# Reshaping a nanobody against a DUF1934 protein

A tyrosine on a beta strand, just ahead of a loop bearing proline and methionine, was the landmark of this site on a DUF1934 domain-containing protein from Eubacteriales. The binder was a nanobody. All structures and binding outcomes described here were computed, not measured.

Target sequence: MKNVTLKISGGEFGMPEDAEGNVEIITEGKLYKRNGKTYLRYDELPISGLEGCVTTLIMDNERVKMKRSGDDRGTGEIVFEKGKRYFSEYETPMGILPLEVLTNHVNYRLNEDGYGDVDIDYHISLDGLIDGRNMIKISVSE

Starting nanobody: QVQLVETGGGLVQPGGSLRLSCTASGFFFGFNADTWYRQAPGKQRELVAVINRSNGSTNYTDSVRGRFTISRDNTKNMVYLQMNSLKPEDTAVYYCNVLLGKSWGQGTQVTVSS

This is the structural model for those sequences.
Amino acid sequence: MKNVTLKISGGEFGMPEDAEGNVEIITEGKLYKRNGKTYLRYDELPISGLEGCVTTLIMDNERVKMKRSGDDRGTGEIVFEKGKRYFSEYETPMGILPLEVLTNHVNYRLNEDGYGDVDIDYHISLDGLIDGRNMIKISVSE
Amino acid sequence: QVQLVETGGGLVQPGGSLRLSCTASGFFFGFNADTWYRQAPGKQRELVAVINRSNGSTNYTDSVRGRFTISRDNTKNMVYLQMNSLKPEDTAVYYCNVLLGKSWGQGTQVTVSS
Repeated sequence: MKNVTLKISGGEFGMPEDAEGNVEIITEGKLYKRNGKTYLRYDELPISGLEGCVTTLIMDNERVKMKRSGDDRGTGEIVFEKGKRYFSEYETPMGILPLEVLTNHVNYRLNEDGYGDVDIDYHISLDGLIDGRNMIKISVSE
Repeated sequence: QVQLVETGGGLVQPGGSLRLSCTASGFFFGFNADTWYRQAPGKQRELVAVINRSNGSTNYTDSVRGRFTISRDNTKNMVYLQMNSLKPEDTAVYYCNVLLGKSWGQGTQVTVSS
């Protein structure tokens, strides 16, 4: 398990990283490999609105599973895999809402040391409340 | 450090208007959206409005649709809720957050009474 710097950004697909409405977080994380998969783990920062949660990204070439754990309001899990729909539920103050993710593309470019980039192009919707096509970009460095 | 400080509440007559504002919250992995919630005495906190940071799309709970407008100023990192045609049923403490965020500020009281 080694310390890494994570740069995580999200925004509308096809827009520059500094486009209006994009979000970027730089944080420290842990990288390790287990059972042929690469794991990235980081504590959520207060700026994310999820302080107290731990996010783990589990990656095996072209598939990324995001798991989030924290207090007892439940945990999120989203699987990003090209051409696949993922159905889940998210706990909200208004109750449990259906979540749907359709992954268009996962661009996985991590080297043997685990450094590099992962880009995820996906459509996400939360029970008619919000939907959109987004790009999330993860840069892993020393 | 992000600070969630909601402002703009107050006492107004039915039919009046208020504009709420707050400094925007941070990032939610999977969603880029800001929200306004409200909580009336003895009730659970409910979603009022949401805005997608990436494409600007909005959604509202049915009871405020057509009367409230959520907006965002990215250069100032500010989120607003324009509240028109206020009704006594809108009386609540209003909170801003990221969509599905866990951390809450103190909120701002809106009271609609004649």

Numbering runs sequentially along each chain, not by an antibody scheme, and residues are the nanobody's unless assigned to the target. Each mutant was compared with its parent, the best design up to that point.

(1) F27I in CDR1 and L100G in CDR3 gave a better predicted binder, which became the parent. F27 had rested on target I8, V23 and I25, whereas I27 lay against target G49 and L50. Position 100 gave up packing against target Y90 and T92 for a backbone hydrogen bond to target R73. New hydrogen bonds also formed at positions 28, 30 and 102, so the gain may have come from the loops resettling.

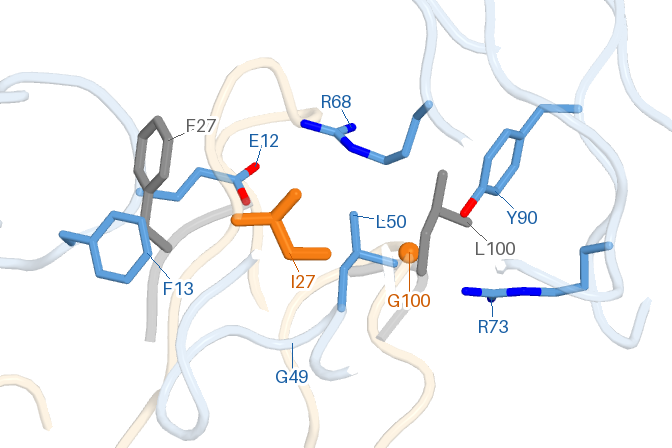
F27I and L100G near target G49, L50, R73 and Y90, with old side chains gray, new ones orange and target residues blue. Only one of the repeated predictions is pictured each time, with dashes for its possible hydrogen bonds; the text goes by what most predictions agree on, which may be fewer bonds.

(2) G30L in CDR1 with K102Y in CDR3 was predicted to be neutral, and the parent stayed. L30 reached target I78, Y90, Y122 and I124. Y102 exchanged the lysine's contacts with target G70 and D71 for target R73, T92 and P93. The nanobody also shifted, and F28 left target I8 and I25, perhaps offsetting the added packing.

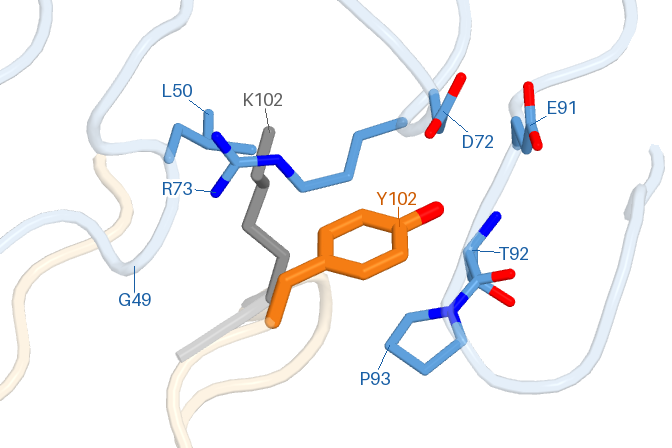
K102Y beside target G49, L50, R73, T92 and P93.

(3) Pairing K102Y with N52Q in CDR2 was computed to be favorable, and both were kept. Q52 retained the asparagine's contact with target I130 and, being longer, reached the backbone of target D131 with a hydrogen bond. In a shifted pose, Y102 again lay against target R73, T92 and P93, hydrogen-bonding to the threonine's backbone. Neither replacement was tested alone, so their shares remained unknown.

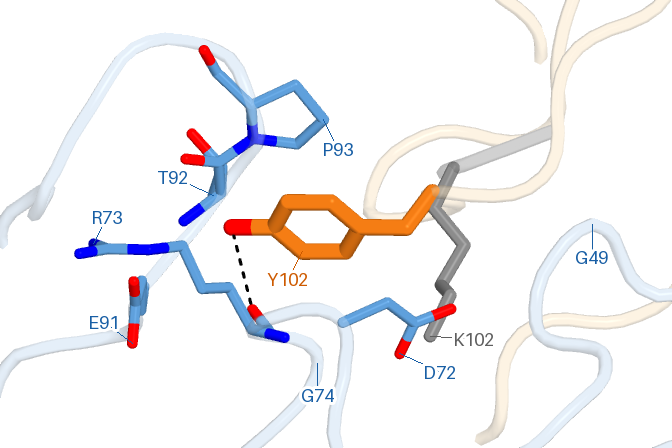
K102Y beside target R73, G74, T92 and P93.

(4) The predicted effect of G30L, S54G, S57K and G101S was positive, and all four were carried forward. Where glycine had offered only a backbone hydrogen bond to target Y122, L30 added packing against target I78, Y90 and I124. In CDR2, G54 lost the serine's bond to target N134, while K57, like S101 in CDR3, only grazed the target. I27 gained a backbone bond to target I47. Burying leucine among hydrophobic strand residues was a plausible, though unisolated, contribution.

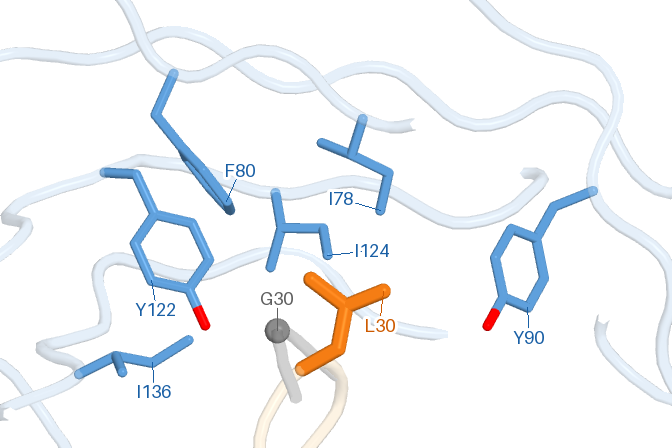
G30L among target I78, F80, Y90, Y122 and I124.

(5) F28L and F31E in CDR1, with L99Y and S103R in CDR3, made a poorer predicted binder. L28 moved from target L50 to the strands bearing target I8 and I25, Y99 reached target M94, and R103 met target G49. However, E31 lost the phenylalanine's packing against target Y90, I124, L126 and I130, and I27 lost its backbone bond as the pose shifted. A carboxylate probably suited that hydrophobic patch badly.

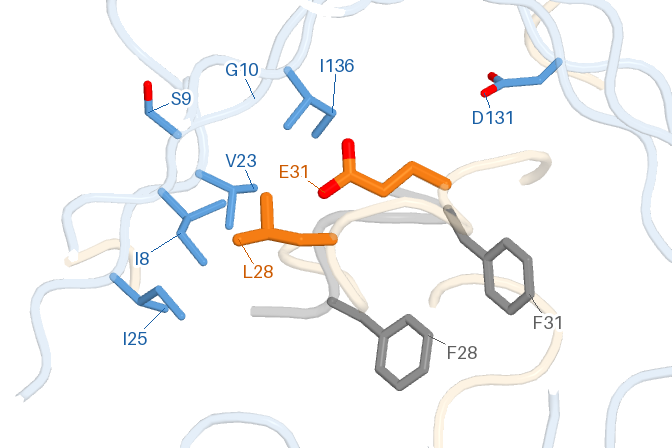
F28L and F31E with target I8, V23, I25 and D131.

(6) F28N and A33V, both in CDR1, were predicted to be advantageous and entered the parent. N28 traded packing against target L50 for a hydrogen bond to target Y90, the landmark tyrosine. V33 pressed against target I130, which alanine had scarcely reached. Between them, L30 gained target F80 and F31 gained target L99, suggesting a snugger fit for the whole loop.

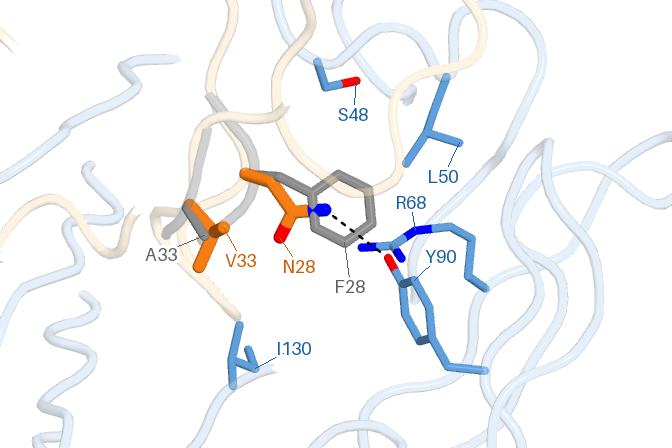
F28N and A33V with target L50, Y90 and I130.

(7) The reversion V33A, combined with G54K, was computed to be unfavorable. Unlike glycine, K54 engaged target E20, G21 and N22 through packing and hydrogen bonds. Yet A33 fell short of target I130, and the recently gained contacts with target Y90, F80 and L99 disappeared. The new loop contacts apparently could not compensate for a looser CDR1.

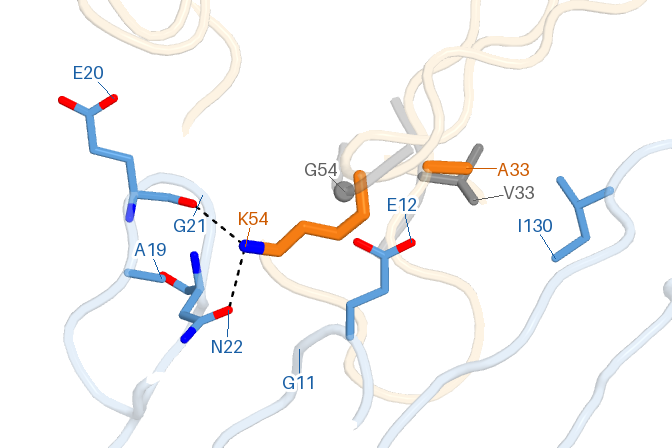
G54K and V33A with target E12, E20, N22 and I130.

(8) For I27L with S103I, the predicted effect was negative. L27 kept the isoleucine's packing against target V23, I25 and I47 and its backbone bond, while I103 touched target G49 more firmly than serine had. The contacts did not explain the decline.

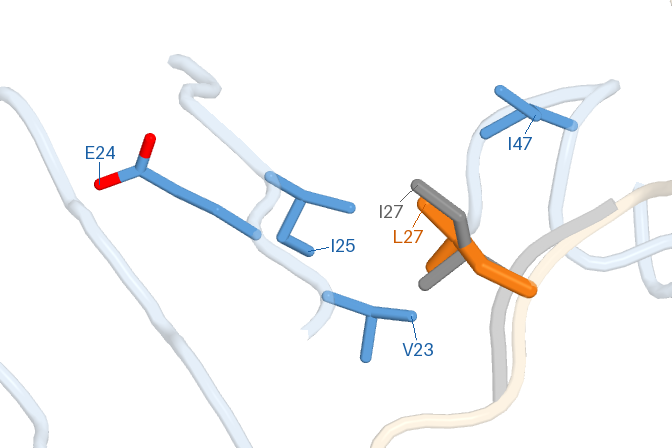
I27L beside target V23, I25 and I47.

(9) F31V and S101A were predicted to be tolerated, leaving the parent unchanged. Of the phenylalanine's broad hydrophobic patch, V31 retained only target Y90. Meanwhile A101 settled against target G49, and nanobody L99 reached target Y90. Either the large ring was dispensable or these additions balanced its loss.

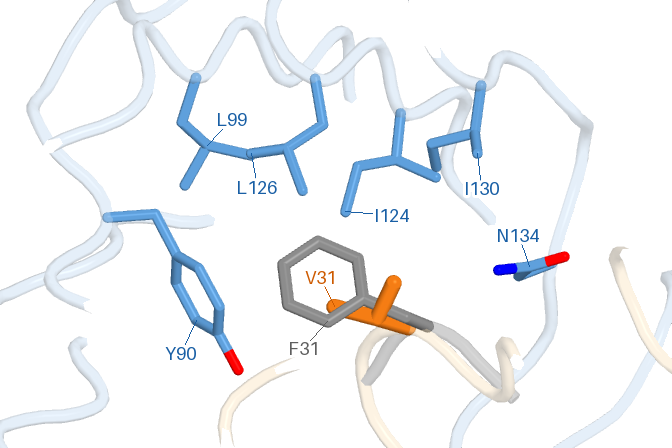
F31V among target Y90, L99, I124, L126 and I130.

(10) Together, F29Y, L30F, G100D and S103T were predicted to be damaging. Y29 gained a hydrogen bond to target Y42 but left target M66. F30 took up that methionine while losing the leucine's packing against target Y90, Y122 and I124. D100 bonded to target Y90 as N28 let go, and T103 stayed peripheral. Enlarging two neighboring CDR1 side chains may have disturbed their fit.

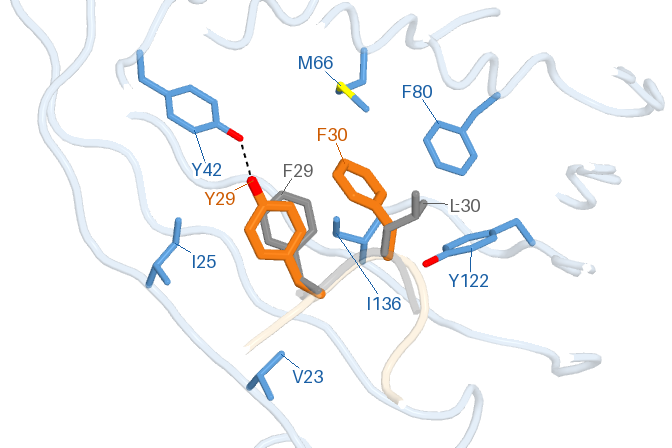
L30F and F29Y among target Y42, M66, F80 and I136.

(11) The mutant carrying I27V, F29N, V33L and Y102Q was a far poorer predicted binder. V27 lost its packing and backbone bond, and N29 abandoned target I8, I25, M66 and I136 for target S48. L33 still met target I130, but Q102 no longer reached target L50, T92 or P93. Losing several hydrophobic anchors at once probably accounted for the size of the drop.

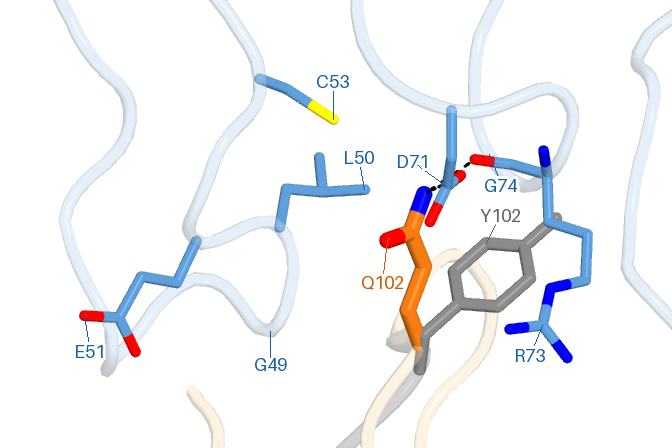
Y102Q near target G49, L50 and R73.

(12) I27W with V50K in CDR2 was computed to be strongly unfavorable. W27 kept the isoleucine's partners and added target I8, but F29 lost target I25 and N32 lost target G21 and V23. K50 stayed on target I130 and bonded to the backbone of target L129. Crowding by tryptophan, or a charge beside two aliphatic side chains, could have outweighed the extra contacts.

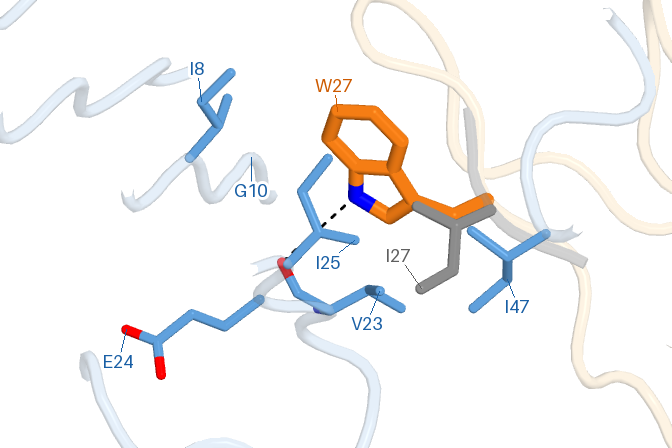
I27W beside target I8, V23, I25 and I47.

(13) N28H with R53L in CDR2 had a strongly negative predicted effect. H28 still hydrogen-bonded to target Y90, and L53, like arginine, lay against target G21. L30 lost target F80 and F31 lost target L99, but these modest changes left so large a decline mostly unexplained.

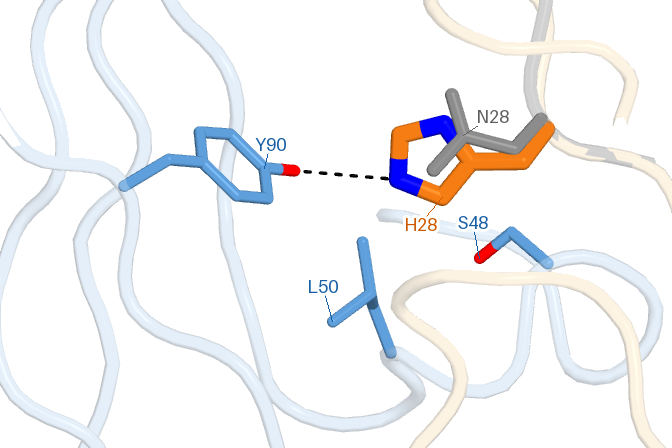
N28H near target S48, L50 and Y90.

(14) F31Y and N32P in CDR1 produced a poorer predicted binder. Y31 bonded to the backbone of target D131 and G132 but left target Y90, L99 and L126, while Q52 lost its hold on target I130 and D131. P32 lacked the asparagine's bond to target G21. The new hydrogen bonds seemed to come at the expense of existing ones.

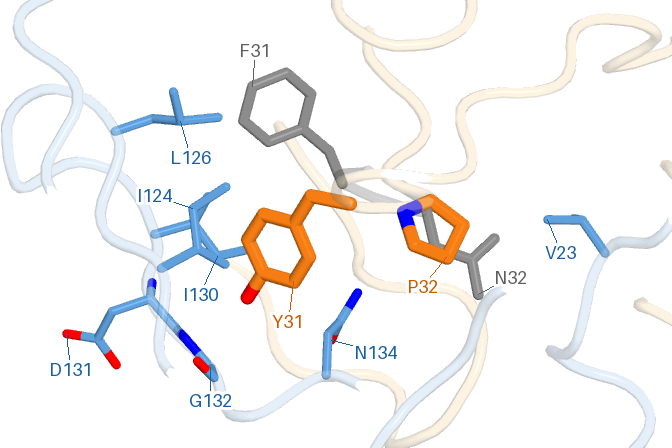
F31Y and N32P with target V23, I130, D131 and G132.

(15) L30D with V33I was predicted to be severely damaging. D30 formed a salt bridge with target R68 and a hydrogen bond to target Y90, but lost the leucine's backbone bonds and its packing against target F80, Y122 and I124. I33 kept contact with target I130. The likelier cause was the cost of stripping water from a carboxylate in a hydrophobic pocket.

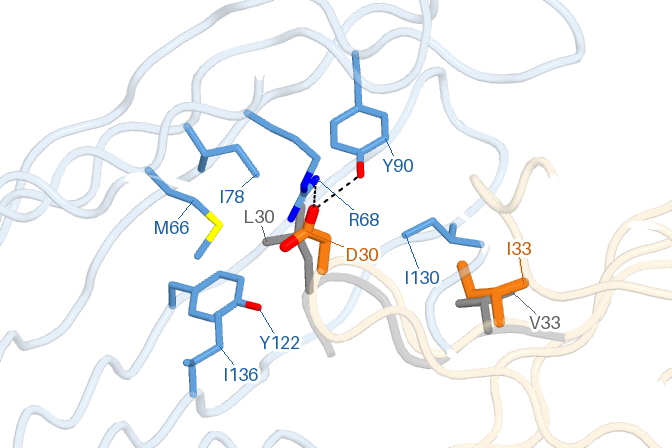
L30D and V33I with target R68, I78, Y90 and I130.

(16) F31I with Y102W was computed to make little difference and was not adopted. I31 retained target Y90 and I124 from the phenylalanine's patch. W102 covered the same residues as tyrosine, without the hydrogen bond to target T92, suggesting that an aromatic face mattered more there than the hydroxyl.

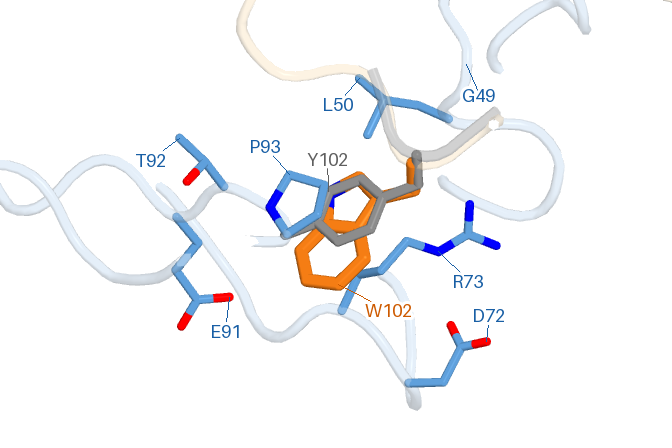
Y102W beside target L50, R73, T92 and P93.

(17) The predicted effect of N55D in CDR2 with Y102E was negative. D55 kept its backbone bond to target E12 but brought like charges together. E102 gained a salt bridge with target R73, yet lost target T92 and P93 and approached target E91. Repulsion and lost packing were both plausible causes.

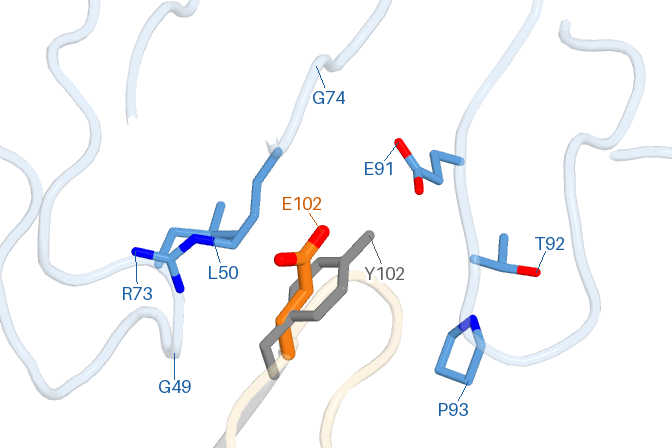
Y102E beside target R73, E91, T92 and P93.

The best design was mutant 6, a far better predicted binder than the starting nanobody, with a confidently modelled interface. It carried F27I, F28N, G30L, A33V, N52Q, S54G, S57K, L100G, G101S and K102Y.

Final nanobody: QVQLVETGGGLVQPGGSLRLSCTASGINFLFNVDTWYRQAPGKQRELVAVIQRGNGKTNYTDSVRGRFTISRDNTKNMVYLQMNSLKPEDTAVYYCNVLGSYSWGQGTQVTVSS

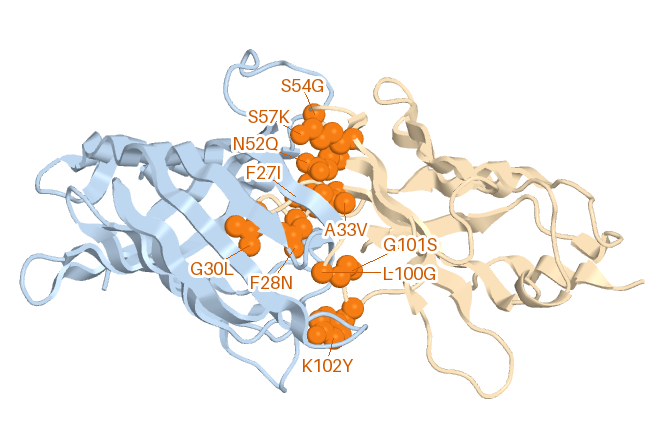
The final complex, with the target pale blue, the nanobody pale orange and side chains that differ from the start as orange spheres.

The predictions favored a largely hydrophobic CDR1 fitted against the target's strands, although the grouped replacements made each positional preference an inference. Isoleucine at 27 covered target V23, I25 and I47, phenylalanine at 29 reached target I8, M66 and I136, and leucine at 30 sat among target I78, F80, Y122 and I124. Position 31 accepted phenylalanine, valine or isoleucine. Asparagines at 28 and 32 supplied hydrogen bonds to target Y90 and G21.

Around that core, the predictions favored valines at 33 and 50 against target I130, glutamine at 52 reaching the backbone of target D131, and an aromatic residue at 102 against target R73, T92 and P93. They disfavored mutants with charges at 30, 31 or 50, larger rings at 27, 29 or 30, or acids near target E12 and E91. An added hydrogen bond or salt bridge repeatedly failed to improve predicted binding when CDR1's hydrophobic packing was disturbed along with it.